Side-chain replacements in an antibody Fv designed against ribonuclease VapC

VapC is a bacterial ribonuclease, and the sequence used here may represent a single domain of it. The site spans helices and adjoining loops, where arginines and lysines lie alongside hydrophobic side chains. All structures and binding outcomes described here are computed predictions, not measurements.

Target sequence: MIVLDTHAWVWWATSSPRLSKNAAKAIHAARGVYVSAISCWEVAMLVAKGRLIFDRDVERWLELALKLPGIELVPLSLRIAVRSASLEEGFLGDPADCIIVATALEYGWVIVSKDQRIRSYPHVRAIW

Starting Fv: VH: QITLKESGPTLVKPTQTLTLTCSFSGFSLSDKRVGAGWIRQPPGKALEWLALIHGNGYKYHTTSLKTRLTISKDTSKNQVVLTMTNMDPVDTATYYCARGLLDYSFTDKGLDIWGQGTTVTVSS VL: ELVLTQPPSVSAAPGQKVTISCSGSSSSLSILAVSWYQQLPGTAPKLLIYDDSKRASGIPDRFSGSKSGTSATLGITGLQTGDEADYYCGTFDDRSEQYVFGGGTELTVL

Co-folded model of the target and the binder:
């Protein structure tokens, strides 16, 4: 079971060469591939700010990206929300990163991420 | 051939407002992937980014000058305009406009085309 | 707020190789796209490298870019006197919502 961070999800959904071969193998091999609901918010915000551009409106893009084989949406539960505010050893990620890390910790999942802040956090396992 | 050309005054007095125009040739600012930005360089100093307007009209400004800067575009004239209020002699610099392109999937293709720059002196 | 730090100057002899580093103050640089610019004396900057390692159109393959962790590197092989210039790294930092340039590196070919 793995959870994708927002960049990894977008690179998977767009078949981007920026997704590493090791990350792609992990996604193909996983019995479950999860995406946090916070990643939907991040994508929408990046589109609104002109940092991410799609060939269709963002809501339609998100619907299609969530229907990719093996992808499942994880809601922001009370337990995850609280845990994200109290990550041990002062995790330095932004709020969205904190929620993704807390999701992985809550379920014992591995995170697929290129982000060195996530990859260097000792309490979570990351693949890249 | 895509070219950008800066235009505006070369001499401005302290406290005055500077208005610079960047004119695009050979490409349209109506393309959502096209963004445009302004960068300055004081004599002998490093590049300093000022502002950017993306293809969808969203704007960014350097934090230290945000209250002094306005960026806009006019797609009908194929121009991007920078306004900077309350000019001071320390604002003496060469001002460049530059194009930024985005594609899908977080790819930033950098500032791929620059104007030749216009030198602005702020002096009494 | 992300700060990009470059050495103020580097030098090497003609025909040699030089590398120019660009260190980010935040590990967020690991996911940001880094570009490199060359500014010859008295001219506007020119894009050399974008997206960490991709050469801009018309840039010879003796210019290369890479990134590992929080550090990006510009490599120049077969140095020529015409390579004497200032070199800047740059990236858009989504968190501070600003484009950021490094302080620049002056390359001298001796």
């Amino acid at each position: 079971m793995i959870v994708l961070d927002t960049h990894a999800w977008v690179w998977w959904a767009t078949s981007s060469p920026r997704l590493s071969k090791n990350a792609a193998k992990a996604i193909h091999a996983a019995r479950g591939v999860y995406v946090s609901a916070i990643s939907c918010w991040e994508v929408a915000m990046l589109v609104a700010k002109g940092r991410l551009i799609f060939d269709r409106d963002v809501e339609r893009w998100l619907e299609l990206a969530l229907k990719l084989p093996g992808i499942e949406l994880v809601p922001l539960s009370l337990r995850i929300a609280v845990r994200s505010a109290s990550l041990e050893e002062g995790f330095l990620g932004d709020p969205a990163d904190c929620i993704i890390v807390a999701t992985a910790l809550e379920y014992g999942w591995v995170i697929v991420s290129k982000d060195q802040r996530i990859r260097s956090y000792p309490h979570v396992r990351a693949i890249w | 051939q895509i070219t950008l050309k800066e235009s505006g005054p070369t001499l401005v007095k302290p406290t005055q407002t500077l208005t610079l125009t960047c004119s695009f040739s050979g490409f349209s600012l109506s393309d959502k992937r096209v963004g445009a930005g302004w960068i300055r360089q004081p004599p002998g100093k490093a590049l300093e980014w000022l502002a950017l307007i993306h293809g969808n009209g969203y704007k960014y400004h350097t934090t230290s000058l945000k209250t002094r800067l306005t960026i806009s575009k006019d797609t009908s004239k194929n121009q991007v305009v920078l306004t900077m209020t309350n000019m001071d002699p320390v604002d003496t610099a060469t001002y460049y406009c530059a194009r930024g392109l985005l594609d899908y999937s977080f790819t930033d293709k950098g500032l791929d085309i620059w104007g030749q720059g216009t030198t602005v002196t702020v002096s009494s | 707020e992300l700060v990009l730090t470059q050495p103020p100057s580097v030098s090497a002899a003609p025909g040699q190789k030089v590398t120019i580093s660009c260190s980010g103050s935040s590990s967020s640089l690991s996911i940001l796209a880094v570009s490199w610019y060359q500014q010859l004396p008295g001219t506007a900057p020119k894009l050399l490298i974008y997206d960490d390692s991709k050469r801009a159109s018309g840039i010879p393959d003796r210019f290369s870019g890479s990134k590992s962790g929080t550090s990006a590197t510009l490599g120049i092989t077969g140095l020529q006197t015409g390579d004497e210039a200032d070199y800047y790294c740059g990236t858009f930092d989504d968190r501070s919502e600003q484009y950021v340039f490094g302080g620049g590196t002056e390359l001298t070919v001796l």

Binder residues carry the prefix H: (heavy chain) or L: (light chain), and target residues have no prefix. Numbering is sequential along each chain. Each design is made from, and compared with, the reference, meaning the best design so far.

Design 1. With H:R33E, H:Y60R and H:F106V, computed binding goes down sharply. In the starting Fv, H:F106 in CDR-H3 rests against H7, V10, L46 and L52, H:Y60 hydrogen-bonds to the K49 backbone, and H:R33 grazes I53. The variant cannot be placed reliably. Valine may underfill the largely hydrophobic patch, and arginine may be repelled by K49 and R51.

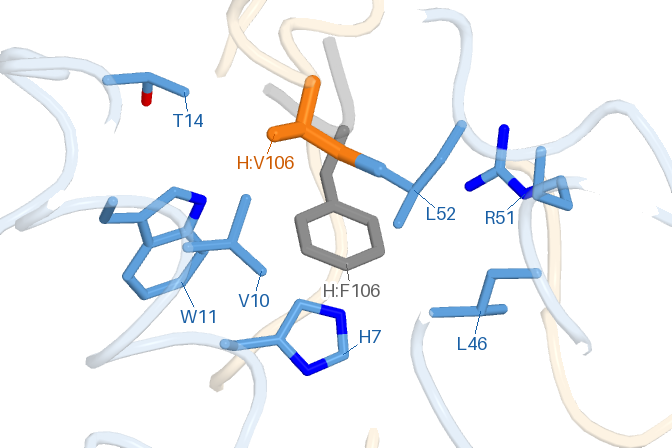
H:F106V near H7, V10, L46 and L52, with the old side chain in gray, the new one in orange and target residues in blue. Throughout, dashed lines are the polar contacts of just the one model drawn; the description keeps to bonds found in a majority of the models.

Design 2. H:D103Y, L:S26R and L:S30A are predicted to weaken binding greatly. Of the original residues, only L:S30 in CDR-L1 makes substantial contact, hydrogen-bonding to the Q116 backbone. No dependable pose emerges, but losing that hydroxyl and adding positive charge against a basic site are both plausible costs.

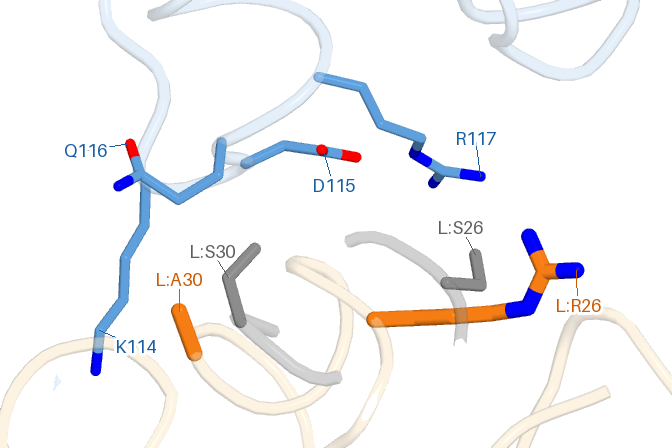
L:S30A and L:S26R, shown with the target segment from K114 to R117.

Design 3. Predicted affinity decreases steeply with H:D108Y and L:D51A. The replaced aspartates form salt bridges with R51 and R18, respectively, which neither tyrosine nor alanine can reproduce. The new arrangement is uncertain, though the result suggests that pairing these arginines with acidic residues matters.

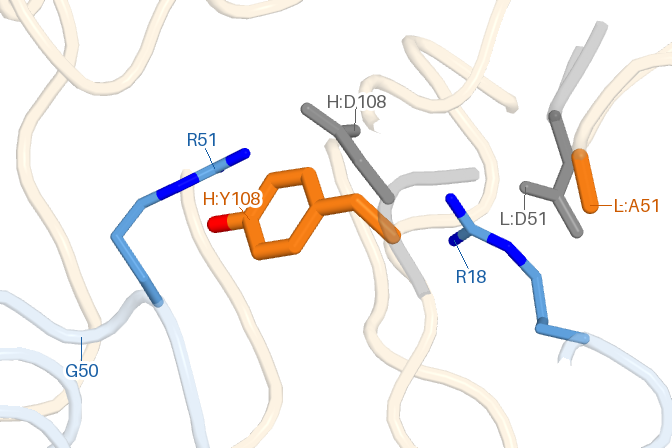
H:D108Y and L:D51A, shown with R18, G50 and R51.

Design 4. The Fv carrying H:H54A, H:Y104L and H:F106Y is predicted to bind far more tightly and becomes the reference. Whereas H:Y104 lies along I53, F54 and D55, H:L104 sits against L46 and R51, and its backbone hydrogen-bonds to W11, R18 and the R51 backbone. H:Y106 leaves the hydrophobic patch and has no stable contact in this model, while H:A54 still touches G50. A rearranged, backbone-anchored CDR-H3 probably explains the gain, although no single replacement can be credited.

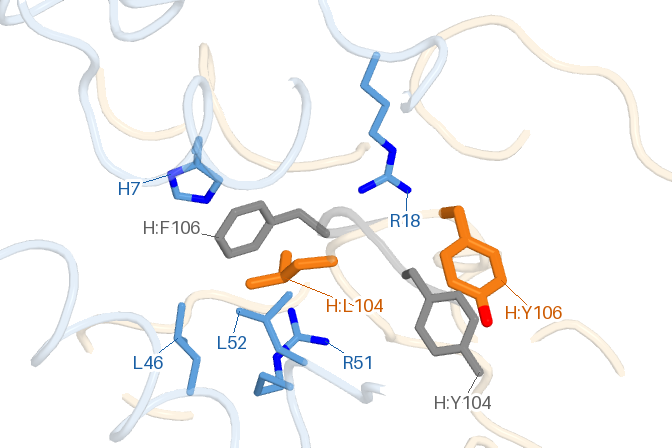
H:Y104L and H:F106Y near R18, L46, R51 and L52, with the old binder superimposed on the new pose.

Design 5. The combination of H:S105F, L:S30G and L:F92S is inferior by the score. H:F105 reaches H7, V10, W11, L46 and L52, but lacks the backbone hydrogen bond of H:S105 to S16. The light chain loses the L:S30 bond to Q116, most of the contact between L:92 and R51, and the packing of L:I31 against K114. These losses apparently outweigh the added hydrophobic contact.

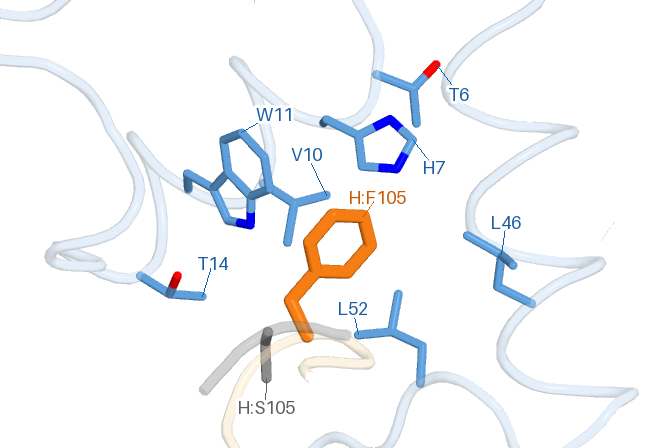
H:S105F with H7, V10, W11, L46 and L52.

Design 6. H:T107S, H:D108K and L:I31N leave computed binding essentially unchanged, and the reference stands. L:N31 trades the isoleucine's contacts with H7 and K114 for hydrogen bonds to D115 and the Q116 backbone, while L:S30 loses its own bond to Q116. H:K108 brings positive charge near R51, and H:S107 only brushes R18. Gains and losses may cancel.

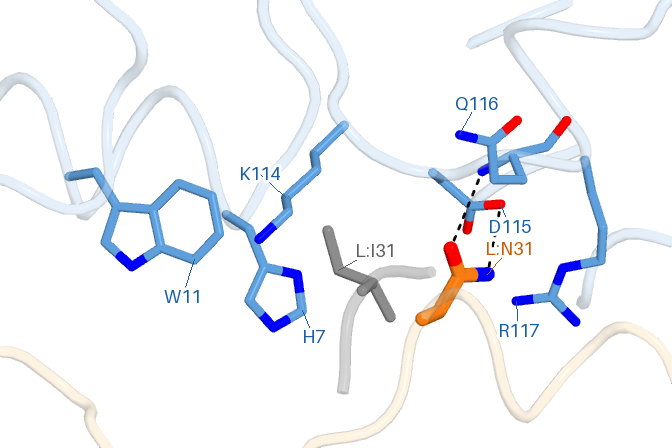
L:I31N with H7, K114, D115 and Q116.

Design 7. Predicted affinity is about the same with H:Y60W, H:D103L and L:S27Q, which are not retained. H:L103 extends the aspartate's I53 contact to R51 and L52, and L:Q27 hydrogen-bonds to S120. However, H:W60 lies against K49 without the tyrosine's hydrogen bond, and H:A54 loses contact with G50, perhaps offsetting those additions.

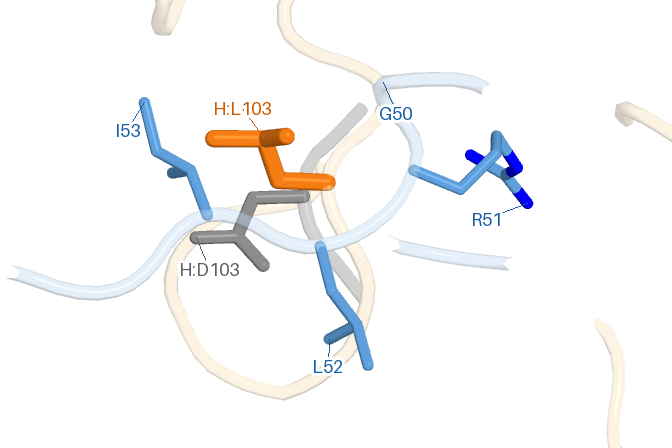
H:D103L beside the target loop from G50 to I53.

Design 8. Computed binding goes up with H:G57D and H:L101D, and this design becomes the reference. Neither position, in CDR-H2 and CDR-H3 respectively, touches the target consistently before or after. Elsewhere, H:D108 gains a salt bridge with R18, while H:R33 and H:A54 loosen from I53 and G50. Direct contacts do not explain the result, although added negative charge may suit the basic site.

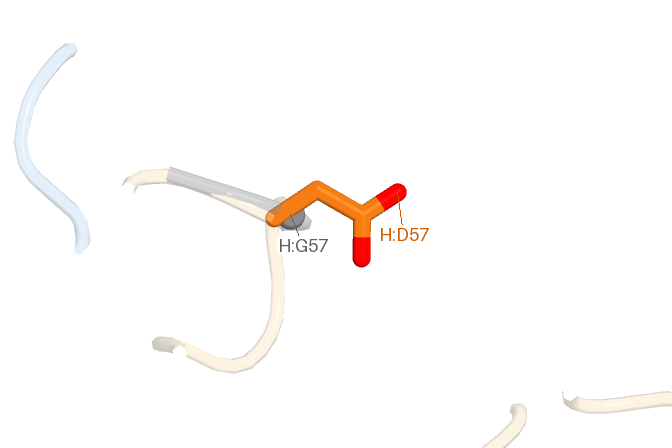
H:G57D, with no target residue near enough to be drawn.

Design 9. Together, H:K32V, H:N56S and H:S105T are predicted to weaken binding severely. H:N56 hydrogen-bonds to the backbone of V47 and A48, whereas the shorter serine bonds to that of A48 and G50. H:T105 keeps the S16 bond and adds contact with T14, and H:32 remains peripheral. The shifted CDR-H2 bonds may be responsible, as may the accompanying loss of the salt bridge between H:D108 and R18.

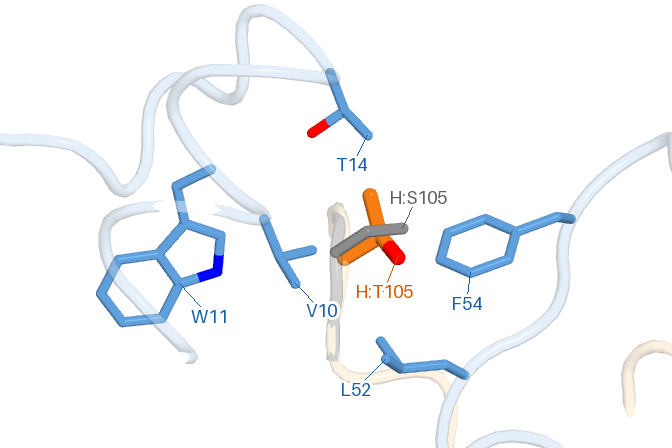
H:S105T with V10, W11, T14 and L52.

Design 10. With H:G35S, L:S27E and L:R95K, predicted affinity increases, and all are carried forward in a new reference. L:E27 packs against Q116 and R117, which the serine scarcely reaches. L:R95 holds a positive charge close to R117, whereas L:K95 makes no persistent contact. H:35 stays off the interface. Better electrostatics around R117 is a reasonable inference, even without a new salt bridge.

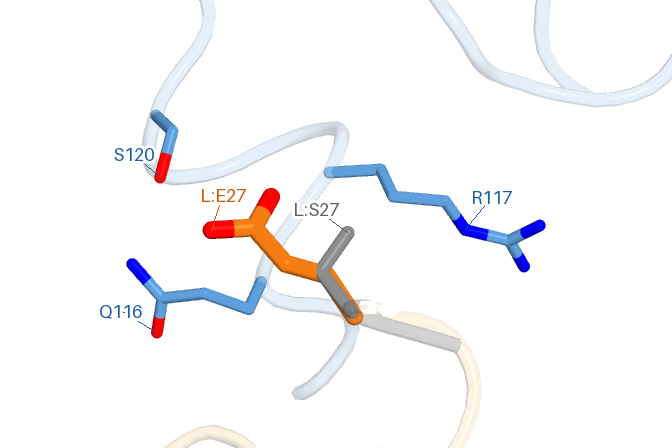
L:S27E with Q116, R117 and S120.

Design 11. The variant with L:S28Q, L:F92D and L:D94E is far inferior by the score. In CDR-L3, L:D92 exchanges aromatic packing against R51 for a salt bridge, while L:E94 keeps its bridge to R51 and adds a hydrogen bond to H7. L:28 remains marginal. The added contacts do not account for the decline; possibly, crowding carboxylates together in place of a ring carries a large desolvation cost.

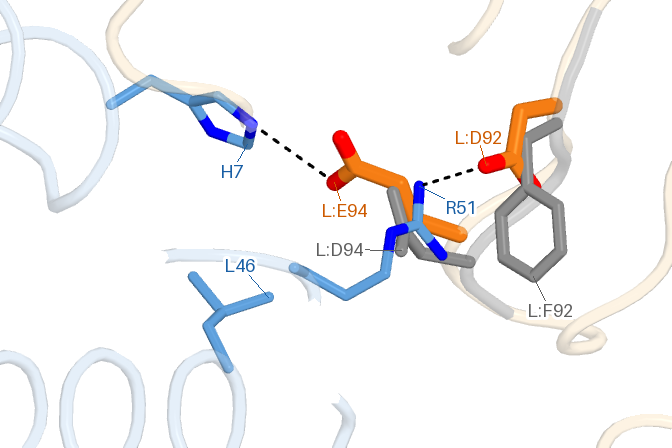
L:D94E and L:F92D with H7, L46 and R51.

Design 12. An Fv bearing L:E27Q and L:I31Y is predicted to bind more weakly. L:Q27 still meets R117 but loses the negative charge and the Q116 contact. L:Y31 keeps D115 and hydrogen-bonds to R117, yet gives up H7 and K114, and H:L104 loses contact with L52. The compact isoleucine may fit better, though its effect cannot be separated from the charge change.

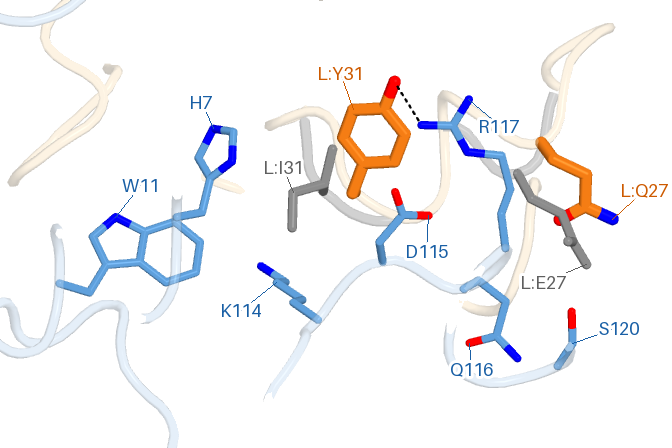
L:I31Y and L:E27Q with H7 and the segment from K114 to R117.

Design 13. After H:K32Y, H:Y58E and L:E27S, computed binding goes down markedly. In the reference, H:Y58 lies against K49, L:E27 meets Q116 and R117, and H:K32 hardly reaches I53. The variant has no trustworthy pose. Because earlier references tolerate serine at L:27, the heavy-chain replacements are the likelier cause, particularly loss of the ring beside K49.

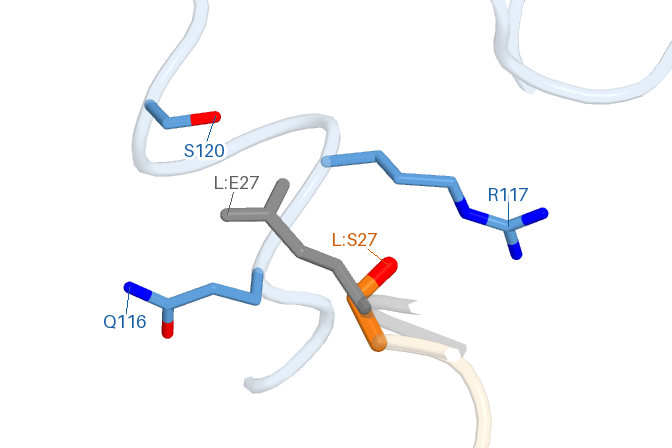
L:E27S with Q116, R117 and S120.

Design 14. H:L102H and L:S28D bring a large decrease in predicted affinity. H:L102 holds R51 through packing and a backbone hydrogen bond, whereas the more polar histidine contacts I53 instead. H:L104 also loses its backbone bonds to W11 and R18. The new salt bridge from L:D28 to R117 seems unable to compensate for this disturbance of CDR-H3.

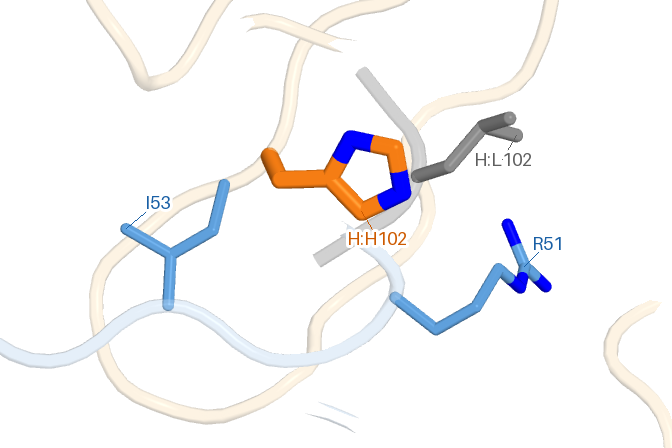
H:L102H near R51 and I53, with the old binder superimposed on the new pose.

Design 15. H:D103E, H:L104Y and H:Y106L are predicted to weaken binding. H:E103 adds a hydrogen bond to the I53 backbone, and H:Y104 occupies the hydrophobic patch but lacks the leucine's backbone bond to W11. In the current reference, H:Y106 bonds to the T14 backbone and rests on T14, S16 and P17, contacts that leucine largely forfeits. This loss, with reduced packing against R51, may explain the result.

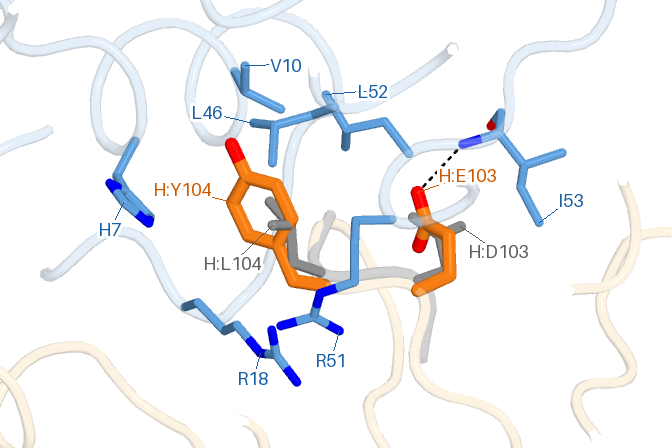
H:L104Y and H:D103E with H7, L46, R51, L52 and I53.

Design 16. With H:A54N, H:Y60Q and H:L102Y, the Fv is predicted to bind much more weakly. H:Q60 loses the tyrosine's hydrogen bond to the K49 backbone, but H:N54 forms one there, and H:Y102 preserves the leucine's interactions with R51. L:S30 no longer packs against Q116. These modest changes leave the size of the drop unexplained.

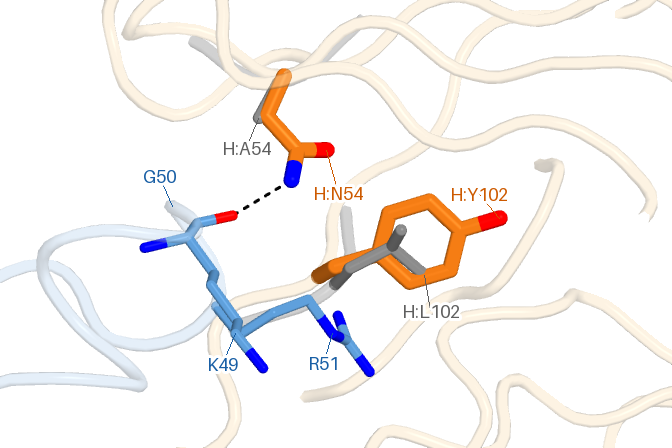
H:L102Y and H:A54N with K49, G50 and R51.

Design 17. Combining H:N56W, H:S105K and L:E27Y gives a design far inferior by the score. Its placement is unreliable, so only the old contacts offer clues. Tryptophan is unlikely to reproduce the asparagine's bonds to V47 and A48, lysine adds positive charge near the hydrophobic patch, and tyrosine removes the acidic group beside R117.

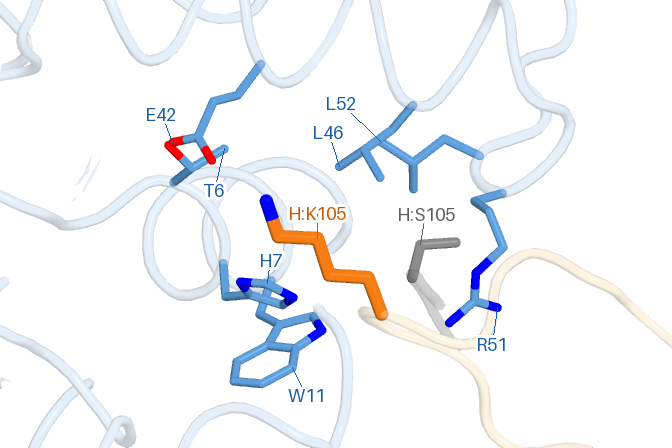
H:S105K near H7, W11, L46 and R51, with the variant superimposed on the reference pose.

The best design overall is design 10, which is predicted to bind far more tightly than the starting Fv and has a confidently modelled interface. It carries H:G35S, H:H54A, H:G57D, H:L101D, H:Y104L, H:F106Y, L:S27E and L:R95K.

Final Fv: VH: QITLKESGPTLVKPTQTLTLTCSFSGFSLSDKRVSAGWIRQPPGKALEWLALIAGNDYKYHTTSLKTRLTISKDTSKNQVVLTMTNMDPVDTATYYCARGDLDLSYTDKGLDIWGQGTTVTVSS VL: ELVLTQPPSVSAAPGQKVTISCSGSSESLSILAVSWYQQLPGTAPKLLIYDDSKRASGIPDRFSGSKSGTSATLGITGLQTGDEADYYCGTFDDKSEQYVFGGGTELTVL

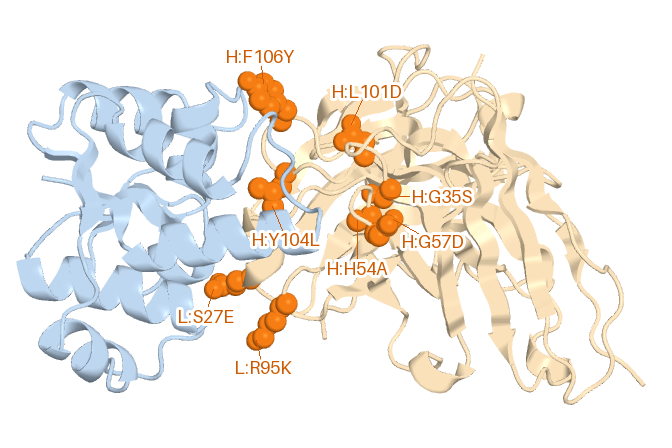
The final complex, with the target in pale blue, the binder in pale orange and side chains that differ from the start as orange spheres.

The predictions favor an interface centered on CDR-H3, although preferences at single positions are inferred from grouped replacements. Leucines at H:102 and H:104 pack against R51, with H:L104 also covering L46 and L52, while the loop backbone bonds to W11, S16, R18 and R51. Tyrosine at H:106 suits the surface around T14. In CDR-H2, asparagine at H:56 and tyrosine at H:60 bond to the target backbone from V47 to K49, and an aromatic ring at H:58 rests on K49.

In the light chain, the favored residues are serine at L:30 for Q116, a compact hydrophobic residue at L:31 and an aromatic one at L:92. Acidic side chains meet the basic site: L:D51 at R18, H:D108 and L:D94 at R51, L:E97 at K49 and L:E27 near R117. The predictions argue against adding positive charge, exchanging interface rings for carboxylates, and gaining side-chain contacts at the expense of the backbone hydrogen bonds that seat CDR-H3.